# Minibinder swaps against a cyanobacterial glycosyltransferase

The target is a glycosyltransferase family 1 protein from Cyanophyceae.

Target sequence: MPYFLQPFPGDKERSIDLHSRISVSGSGWYRVMRQDAFDKLSSLEQHFKIACRGFVPKKQYLQELFSSKLCFSPFGYGEVCWRDFEAMMTGSLLLKPDMSHLDCYPNVFQPYQTYIPLSWDLSDLDEKVDYYLRHPDERETITRQAFQSMANYFQEQSFPQDSQPFLHRLKLV

Starting binder: GPLEKMMSMSKEELEEASKKVAEKLEDVDTDDMEESAEIMLNALGEMVEDEDEVSKYFDFDVLIYIYIYFLQYEIYQILN

A model of the two together, with the target as the first chain:
């Protein structure tokens, strides 16, 4: 039997304000961008309960996301990150630099409906973190829509013909 | 081919494969989707004993779907 999407997890009993365990490794523009993002997280850590330091095993990582109100996901080498889907699937509100003018795959990124767009210089990160921590009803409306968008994507995906037998064997279609 | 080998796997073998892929991705920076996808392709290739041929059958959007499916498996294990 295929594994089914669990029920929408809701916003109750989330003890972590912001989750953003990001890598600052690499070089050049990537490292500079990631270091800037991490420096902003370090500043916020003085005022909020933030999970942002170090590495944790994947099971703990997902348990933390289930306990997190917000998830900050800066760009990686491309705009889309696995973290984006992890946030949406765990009910954590995704805060991410604005993607609204890009053709994104998968098509689950809709500003203020499934994620909160940030300016690319992250100058509004503090303000938006504070706002969405203080507005739980608005937060849950968005996380519920994000979760539903993931469910729709998962159920409606069409794939190349030569991958269909593999997906069927894994019970993904 | 590798798809034929995977299609012959039992449900228990497929669940073990899902766990192996998740374990190989455990230490990987999830912000580097191309690196993660390569590790996932290599793990799938090991499972079917043909790492180089697996990439012929999957593009990046198929790998994203497979990642999300295995993420659901990991979430299921946490919640149950």
């Amino acid at each position: 039997m295929p594994y089914f999407l669990q029920p929408f997890p809701g916003d109750k009993e989330r003890s972590i304000d912001l989750h953003s365990r990001i890598s600052v490794s690499g070089s050049g523009w990537y490292r500079v961008m990631r270091q800037d993002a991490f420096d902003k997280l370090s500043s916020l850590e003085q005022h909020f309960k933030i999970a942002c330091r170090g590495f944790v095993p994947k099971k703990q990582y997902l348990q933390e996301l289930f306990s997190s109100k917000l998830c900050f996901s800066p760009f990686g080498y491309g705009e889309v990150c696995w973290r984006d889907f992890e946030a949406m699937m765990t009910g954590s509100l995704l805060l991410k630099p604005d993607m609204s003018h890009l053709d994104c795959y998968p098509n689950v990124f809709q500003p203020y409906q499934t994620y909160i767009p940030l300016s690319w210089d992250l100058s509004d990160l503090d303000e938006k973190v504070d706002y969405y921590l203080r507005h739980p009803d608005e937060r849950e409306t968005i996380t519920r829509q994000a979760f539903q968008s993931m469910a729709n994507y998962f159920q409606e995906q069409s794939f190349p013909q030569d991958s269909q037998p593999f997906l069927h064997r894994l019970k993904l279609v | 081919g590798p798809l034929e080998k995977m299609m012959s796997m039992s449900k228990e073998e497929l669940e073990e494969a899902s766990k192996k892929v998740a374990e190989k991705l455990e230490d990987v920076d999830t912000d580097d989707m191309e690196e993660s996808a390569e590790i996932m392709l290599n793990a799938l290739g090991e499972m079917v004993e043909d790492e180089d041929e697996v990439s012929k059958y999957f593009d990046f959007d198929v790998l994203i779907y497979i990642y999300i499916y295995f993420l659901q498996y990991e979430i299921y294990q946490i919640l149950n």

All structures and outcomes here are computed predictions, untested by experiment.

## 1. M9L, V62I

The M9L/V62I variant is predicted to bind about as tightly as the reference, the best design so far and here the starting binder. In binder helix 5, I62 rests against target F159 just as valine does, while loop residue L9 only grazes target K171. Both swaps stay hydrophobic, and neither is kept.

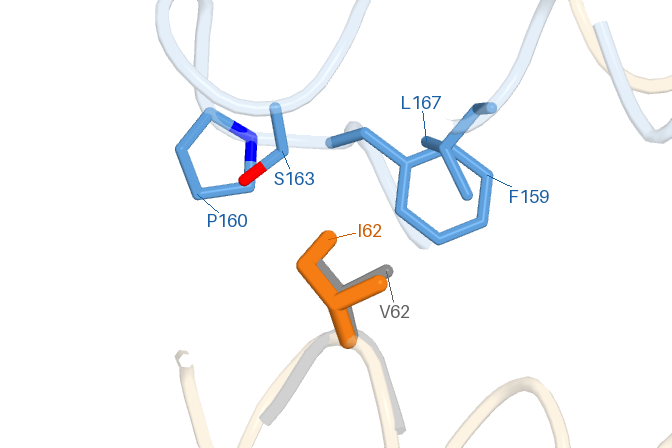
V62I near target F159, P160, S163 and L167, with the old side chain gray, the new one orange and target residues blue. Dashes in these pictures mark polar contacts in a single prediction; some don't hold up in repeat predictions, and the text doesn't count them.

## 2. S10E, T30W, L71F

Prediction places S10E/T30W/L71F far below the reference. The variant cannot be positioned reliably. Binder S10 has no lasting contact, but loop residue T30 meets target W82, and L71 in helix 5 fits among target L62, E86 and M89. Either aromatic replacement may be too bulky.

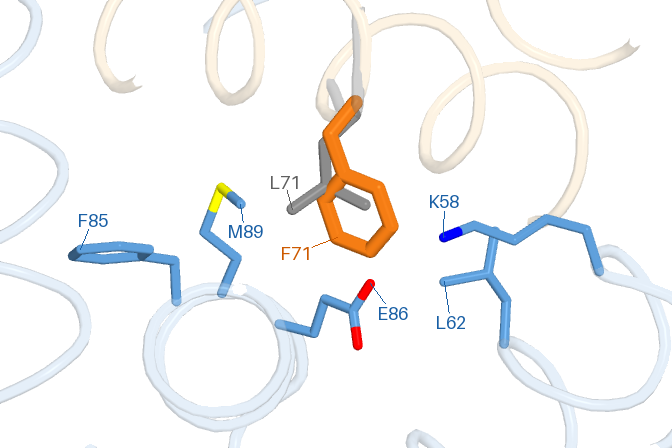
L71F beside target K58, L62, F85, E86 and M89.

## 3. D31F, I78Y, L79T

With D31F, I78Y and L79T, the modelled complex weakens greatly. Its arrangement is uncertain. Phenylalanine cannot reproduce the salt bridges from binder loop residue D31 to target R34 and R83. The helix 5 swaps also alter aliphatic side chains lying against target K59, L62 and Q63 (I78) and Q6 and F66 (L79), so the cause is ambiguous.

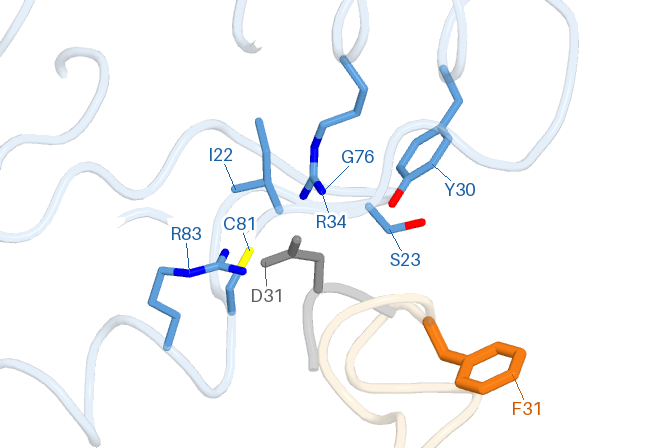
D31F laid onto the earlier pose, near target S23, Y30, R34 and R83.

## 4. D31N, S36T, D61E

The D31N/S36T/D61E variant is expected to bind about as well as the reference. The binder shifts, and N31 trades the salt bridges for hydrogen bonds to target Y61, E86 and the W82 backbone, which may compensate. T36 in helix 3 retains the hydrogen bond to target W82, and E61 in helix 5 stays against target Y105. The reference stands.

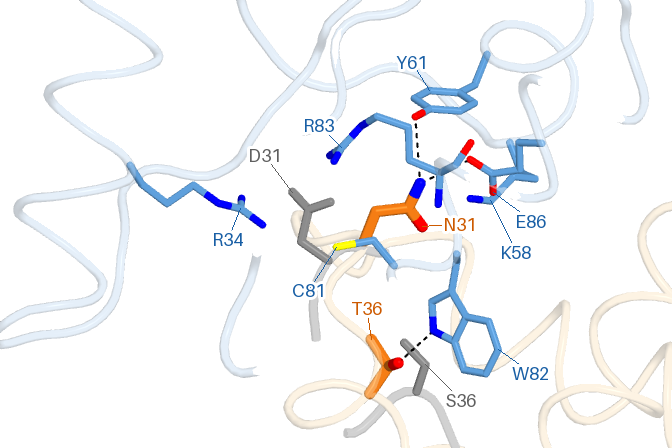
D31N and S36T among target R34, Y61, W82, R83 and E86.

## 5. D27S, F58I

D27S/F58I comes out level with the reference in the prediction. Binder loop position 27 has no stable contact either way. The smaller I58, also in a loop, keeps target F166 but loses S163, suggesting that a ring is dispensable there.

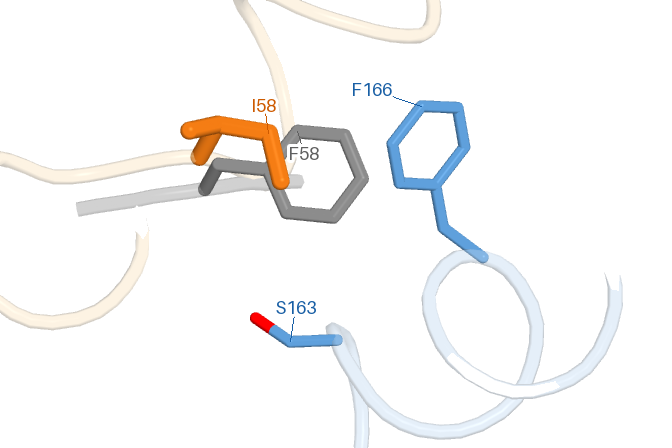
F58I beside target S163 and F166.

## 6. F58W, L71E, L79K

After F58W, L71E and L79K, the complex is predicted to be much weaker. No dependable binding position emerges. Two binder leucines become charged: L71 beside target L62, M89 and the acidic E86, and L79 beside target F66. Burying charge is a plausible cost, though the larger W58 could contribute.

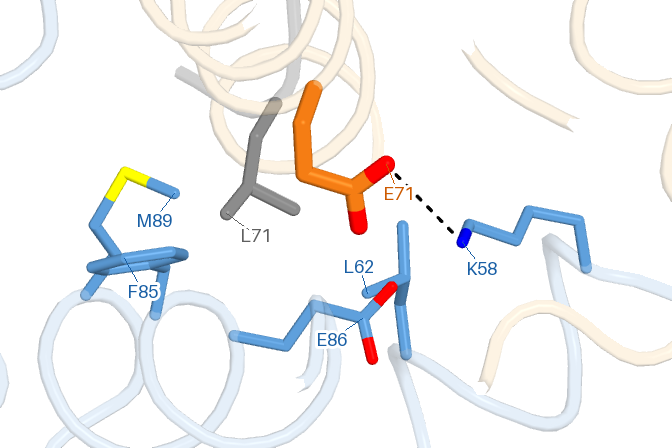
L71E beside target K58, L62, F85, E86 and M89.

## 7. D31W, Y57G

The D31W/Y57G variant is predicted to bind less tightly than the reference. W31 loses the salt bridges to target R34 and R83 and, unlike N31, finds no replacement partners. G57 gives up tyrosine's contact with target D162 and may loosen binder helix 4.

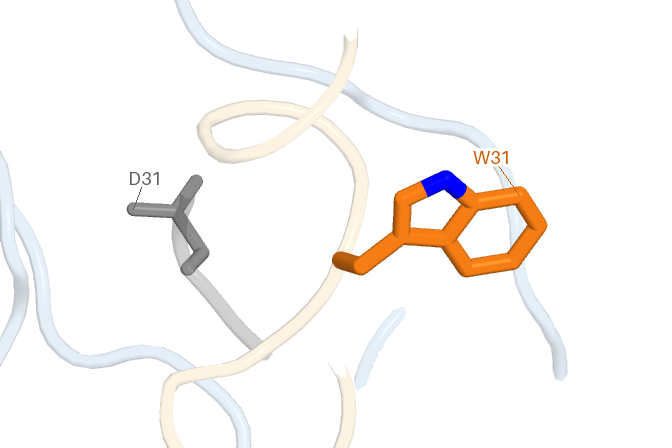
D31W with the old binder laid onto the new pose, and no target residue near enough to draw.

## 8. M6V, S10Q

Modelling puts M6V/S10Q on a par with the reference. V6 in binder helix 1 gains a contact with target L172, to no evident benefit. Q10, like the serine it replaces, has no lasting partner.

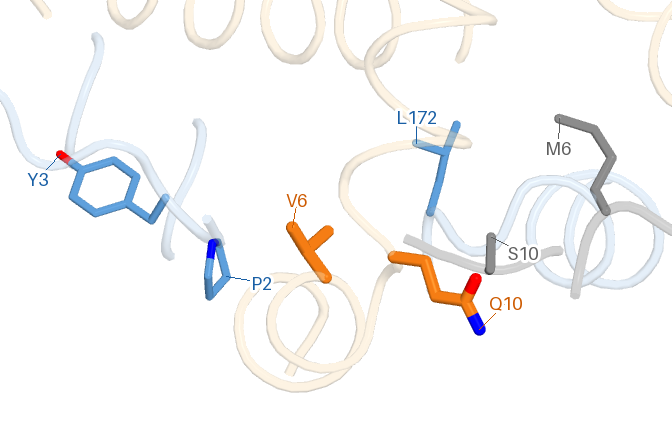
M6V and S10Q with target P2, Y3 and L172, the old binder laid onto the new pose.

## 9. V62I, Y69N

With V62I and Y69N, the modelled complex holds about as before. The binder shifts, moving position 62 from target F159 to S163 and F166. N69 in helix 5 keeps target F154 but loses L172, so tyrosine's extra reach appears nonessential here.

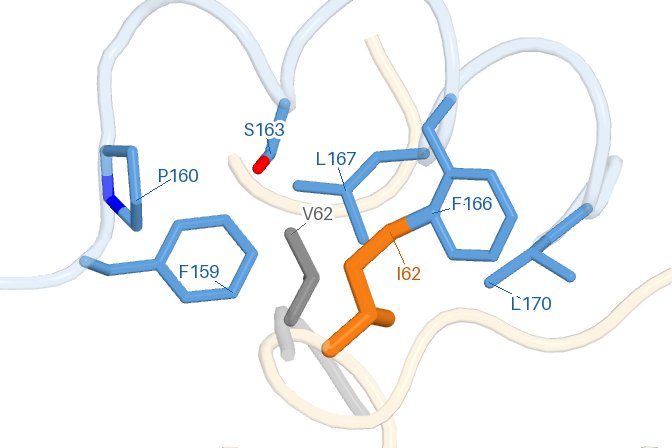
V62I near target F159, S163, F166 and L167.

## 10. I66R, Y76R

The I66R/Y76R variant is predicted to bind far less tightly than the reference. Its placement is unreliable. In binder helix 5, I66 only brushes target L167 and L172, while Y76 lies against target Y3 and Q6. Long, charged arginines may suit these surroundings poorly or disturb the binder's own fold.

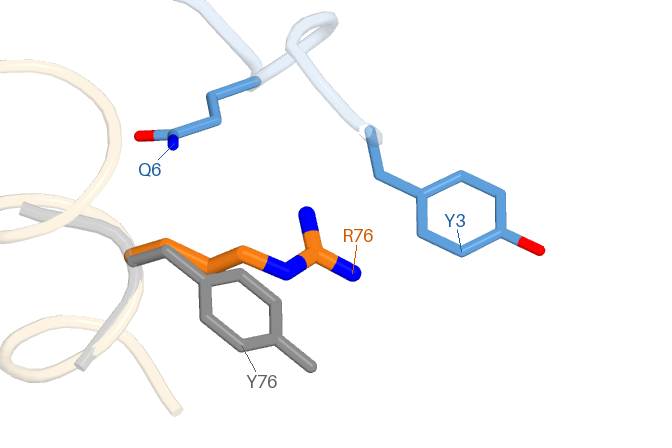
Y76R beside target Y3 and Q6.

## 11. E74Y, Y76K

Prediction ranks E74Y/Y76K below the reference. In binder helix 5, Y74 exchanges a salt bridge to target K58 for packing against K58 and L62. K76 leaves target Y3 and Q6 for F4, and binder Y73 also loses Y3. Both variants with a positive charge at 76 fare poorly, although neither isolates it.

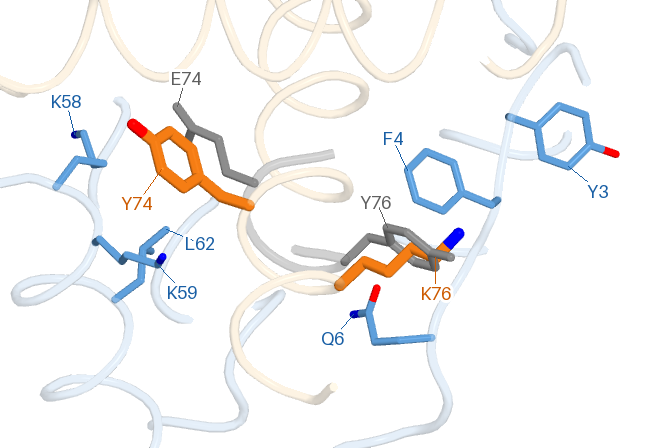
E74Y and Y76K with target Y3, F4, Q6, K58, K59 and L62.

## 12. I68A, Y73W, I78A

Owing to I68A, Y73W and I78A together, the predicted complex weakens. Binder I68 fills a hydrophobic patch of target F85, M150 and Y153, whereas alanine reaches only F154 in the shifted pose. W73 loses target Y3 and scarcely meets L5, while A78 stays against target K59 and L62. Lost hydrophobic burial is a likely explanation.

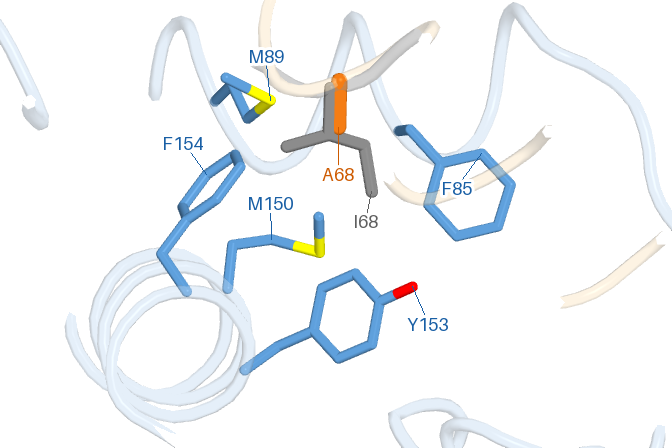
I68A among target F85, M89, M150, Y153 and F154.

## 13. M33Q, E74Y

The M33Q/E74Y variant is predicted to bind far more tightly than the reference, and it becomes the new reference. In binder helix 3, M33 lies against target V80, C81 and W82. Glutamine keeps the W82 contact and adds a hydrogen bond to its backbone. Y74 again covers target K58 and L62, and the binder shifts so that its E26 hydrogen-bonds to the backbone of target K58 and K59.

E74Y also appears in the poorer variant of step 11, so its partner swap evidently matters. Q33 may help, K76 may hurt, or both.

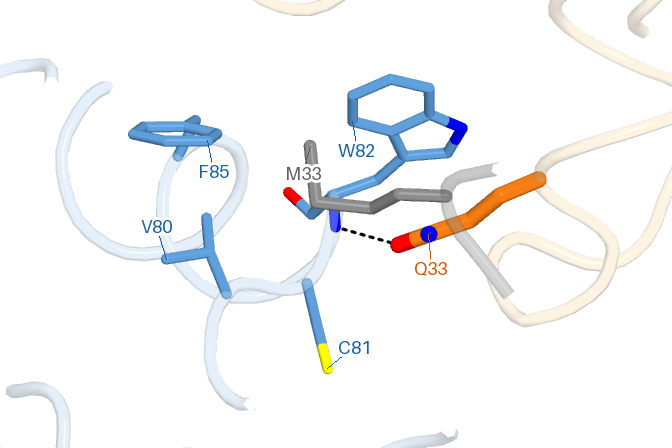
M33Q beside target V80, C81, W82 and F85.

## 14. L3N, D61A, Q72L

Modelling places L3N/D61A/Q72L far below the new reference. N3 in binder helix 1 loses leucine's contact with target F159, and A61 still meets target Y105. L72 in helix 5 keeps target F4, M89 and F154 and adds Y3. The pose shifts, however, and binder E26 loses its bond to the target K59 backbone, which may contribute.

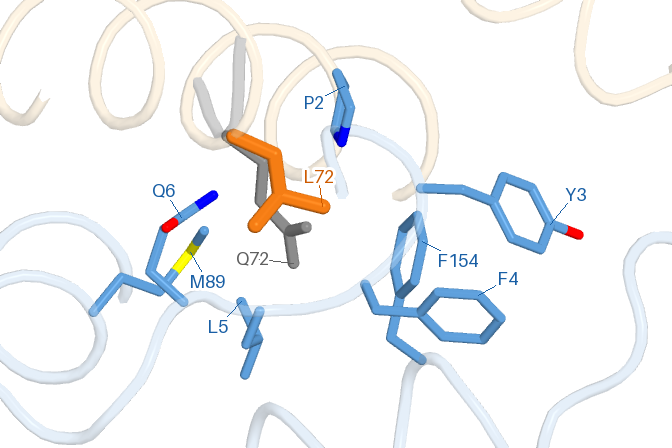
Q72L among target Y3, F4, M89 and F154.

## 15. F60L, Y67P, Q72H

With F60L, Y67P and Q72H, all in binder helix 5, the computed complex weakens sharply. L60 leaves target V80 and W82 for Y77. P67 loses tyrosine's hydrogen bond to target E86, and proline probably distorts the helix. H72 gains a backbone bond to target Y3 but loses M89. As in step 14, the binder shifts, and the effect of replacing Q72 is not isolated.

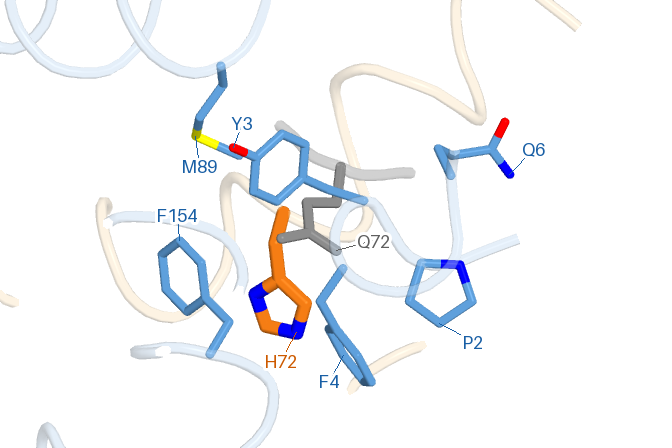
Q72H among target P2, Y3, F4, M89 and F154.

## 16. L3I, L63E

The L3I/L63E variant is expected to bind less tightly than the reference. I3 loses target F159, as N3 does, and binder Y65 loses target Q157. Position 63 in helix 5 only skims target W82 with either side chain, so any cost of its new charge is not apparent from the contacts.

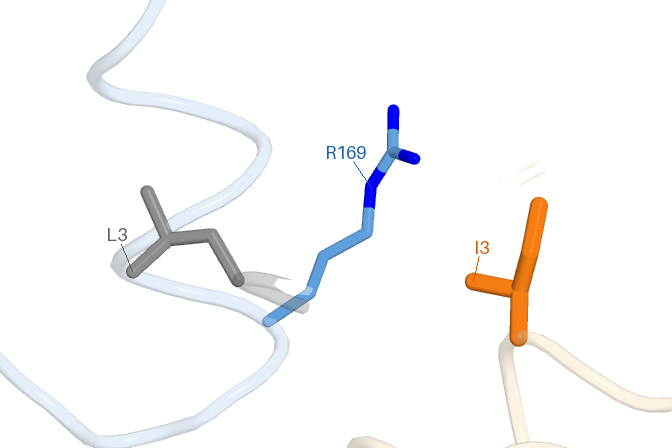
L3I near target R169, with the old binder laid onto the new pose.

## 17. S55Y, D61E, I64V

Prediction puts S55Y/D61E/I64V above the reference, and these swaps are kept. Y55 in binder helix 4 has no lasting target contact. In helix 5, E61 still meets target Y105, and the smaller V64 retains target W82, F85 and P106. Elsewhere, binder L14 and Y69 engage target P2, and binder Q33 gains target C81. A subtle reseating is possible, but the swapped residues' own contacts do not explain the gain.

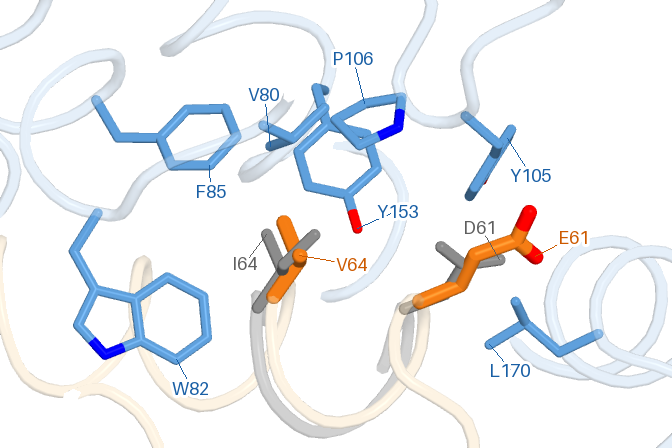
I64V and D61E near target W82, F85, Y105 and P106.

## The best design

The step 17 design carries M33Q, S55Y, D61E, I64V and E74Y. It is predicted to bind far better than the starting binder, with a confidently modelled interface.

Final sequence: GPLEKMMSMSKEELEEASKKVAEKLEDVDTDDQEESAEIMLNALGEMVEDEDEVYKYFDFEVLVYIYIYFLQYYIYQILN

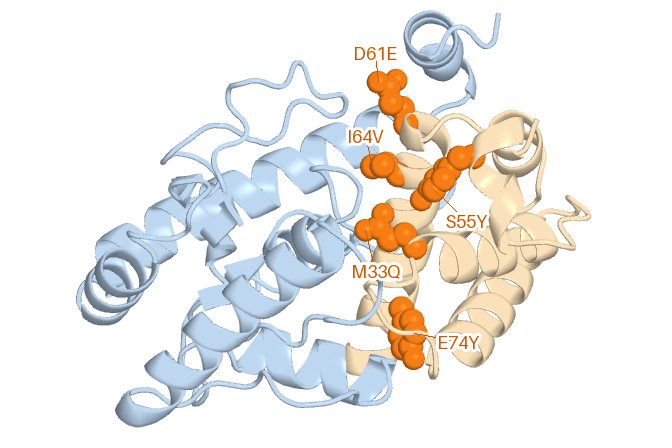
The final complex, with the target pale blue, the binder pale orange and side chains that differ from the start as orange spheres.

## What the target wants

The predictions favor a largely hydrophobic face on binder helix 5. Aliphatic V64, I68, L71, I75, I78 and L79 cover a target surface that includes L62, F66, W82, F85, M89 and M150. Aromatic binder residues flank them: F60 at target W82, Y65 at Y153 and F154, Y74 at K58 and L62, and Y73 and Y76 at F4.

The models also favor well-placed polar groups. Binder Y67 hydrogen-bonds to target K58 and E86, while binder E26, Q33 and Q72 bond to the target backbone. Binder D31 pairs with target R34 and R83, though asparagine appears tolerable there.

The poorer predictions argue against charge at binder positions 66, 71, 76 and 79, large rings at 30, 31 and 71, alanine at 68, proline within helix 5, and replacing L3 or Q72. Every step combines swaps, so these warnings remain inferences about individual positions.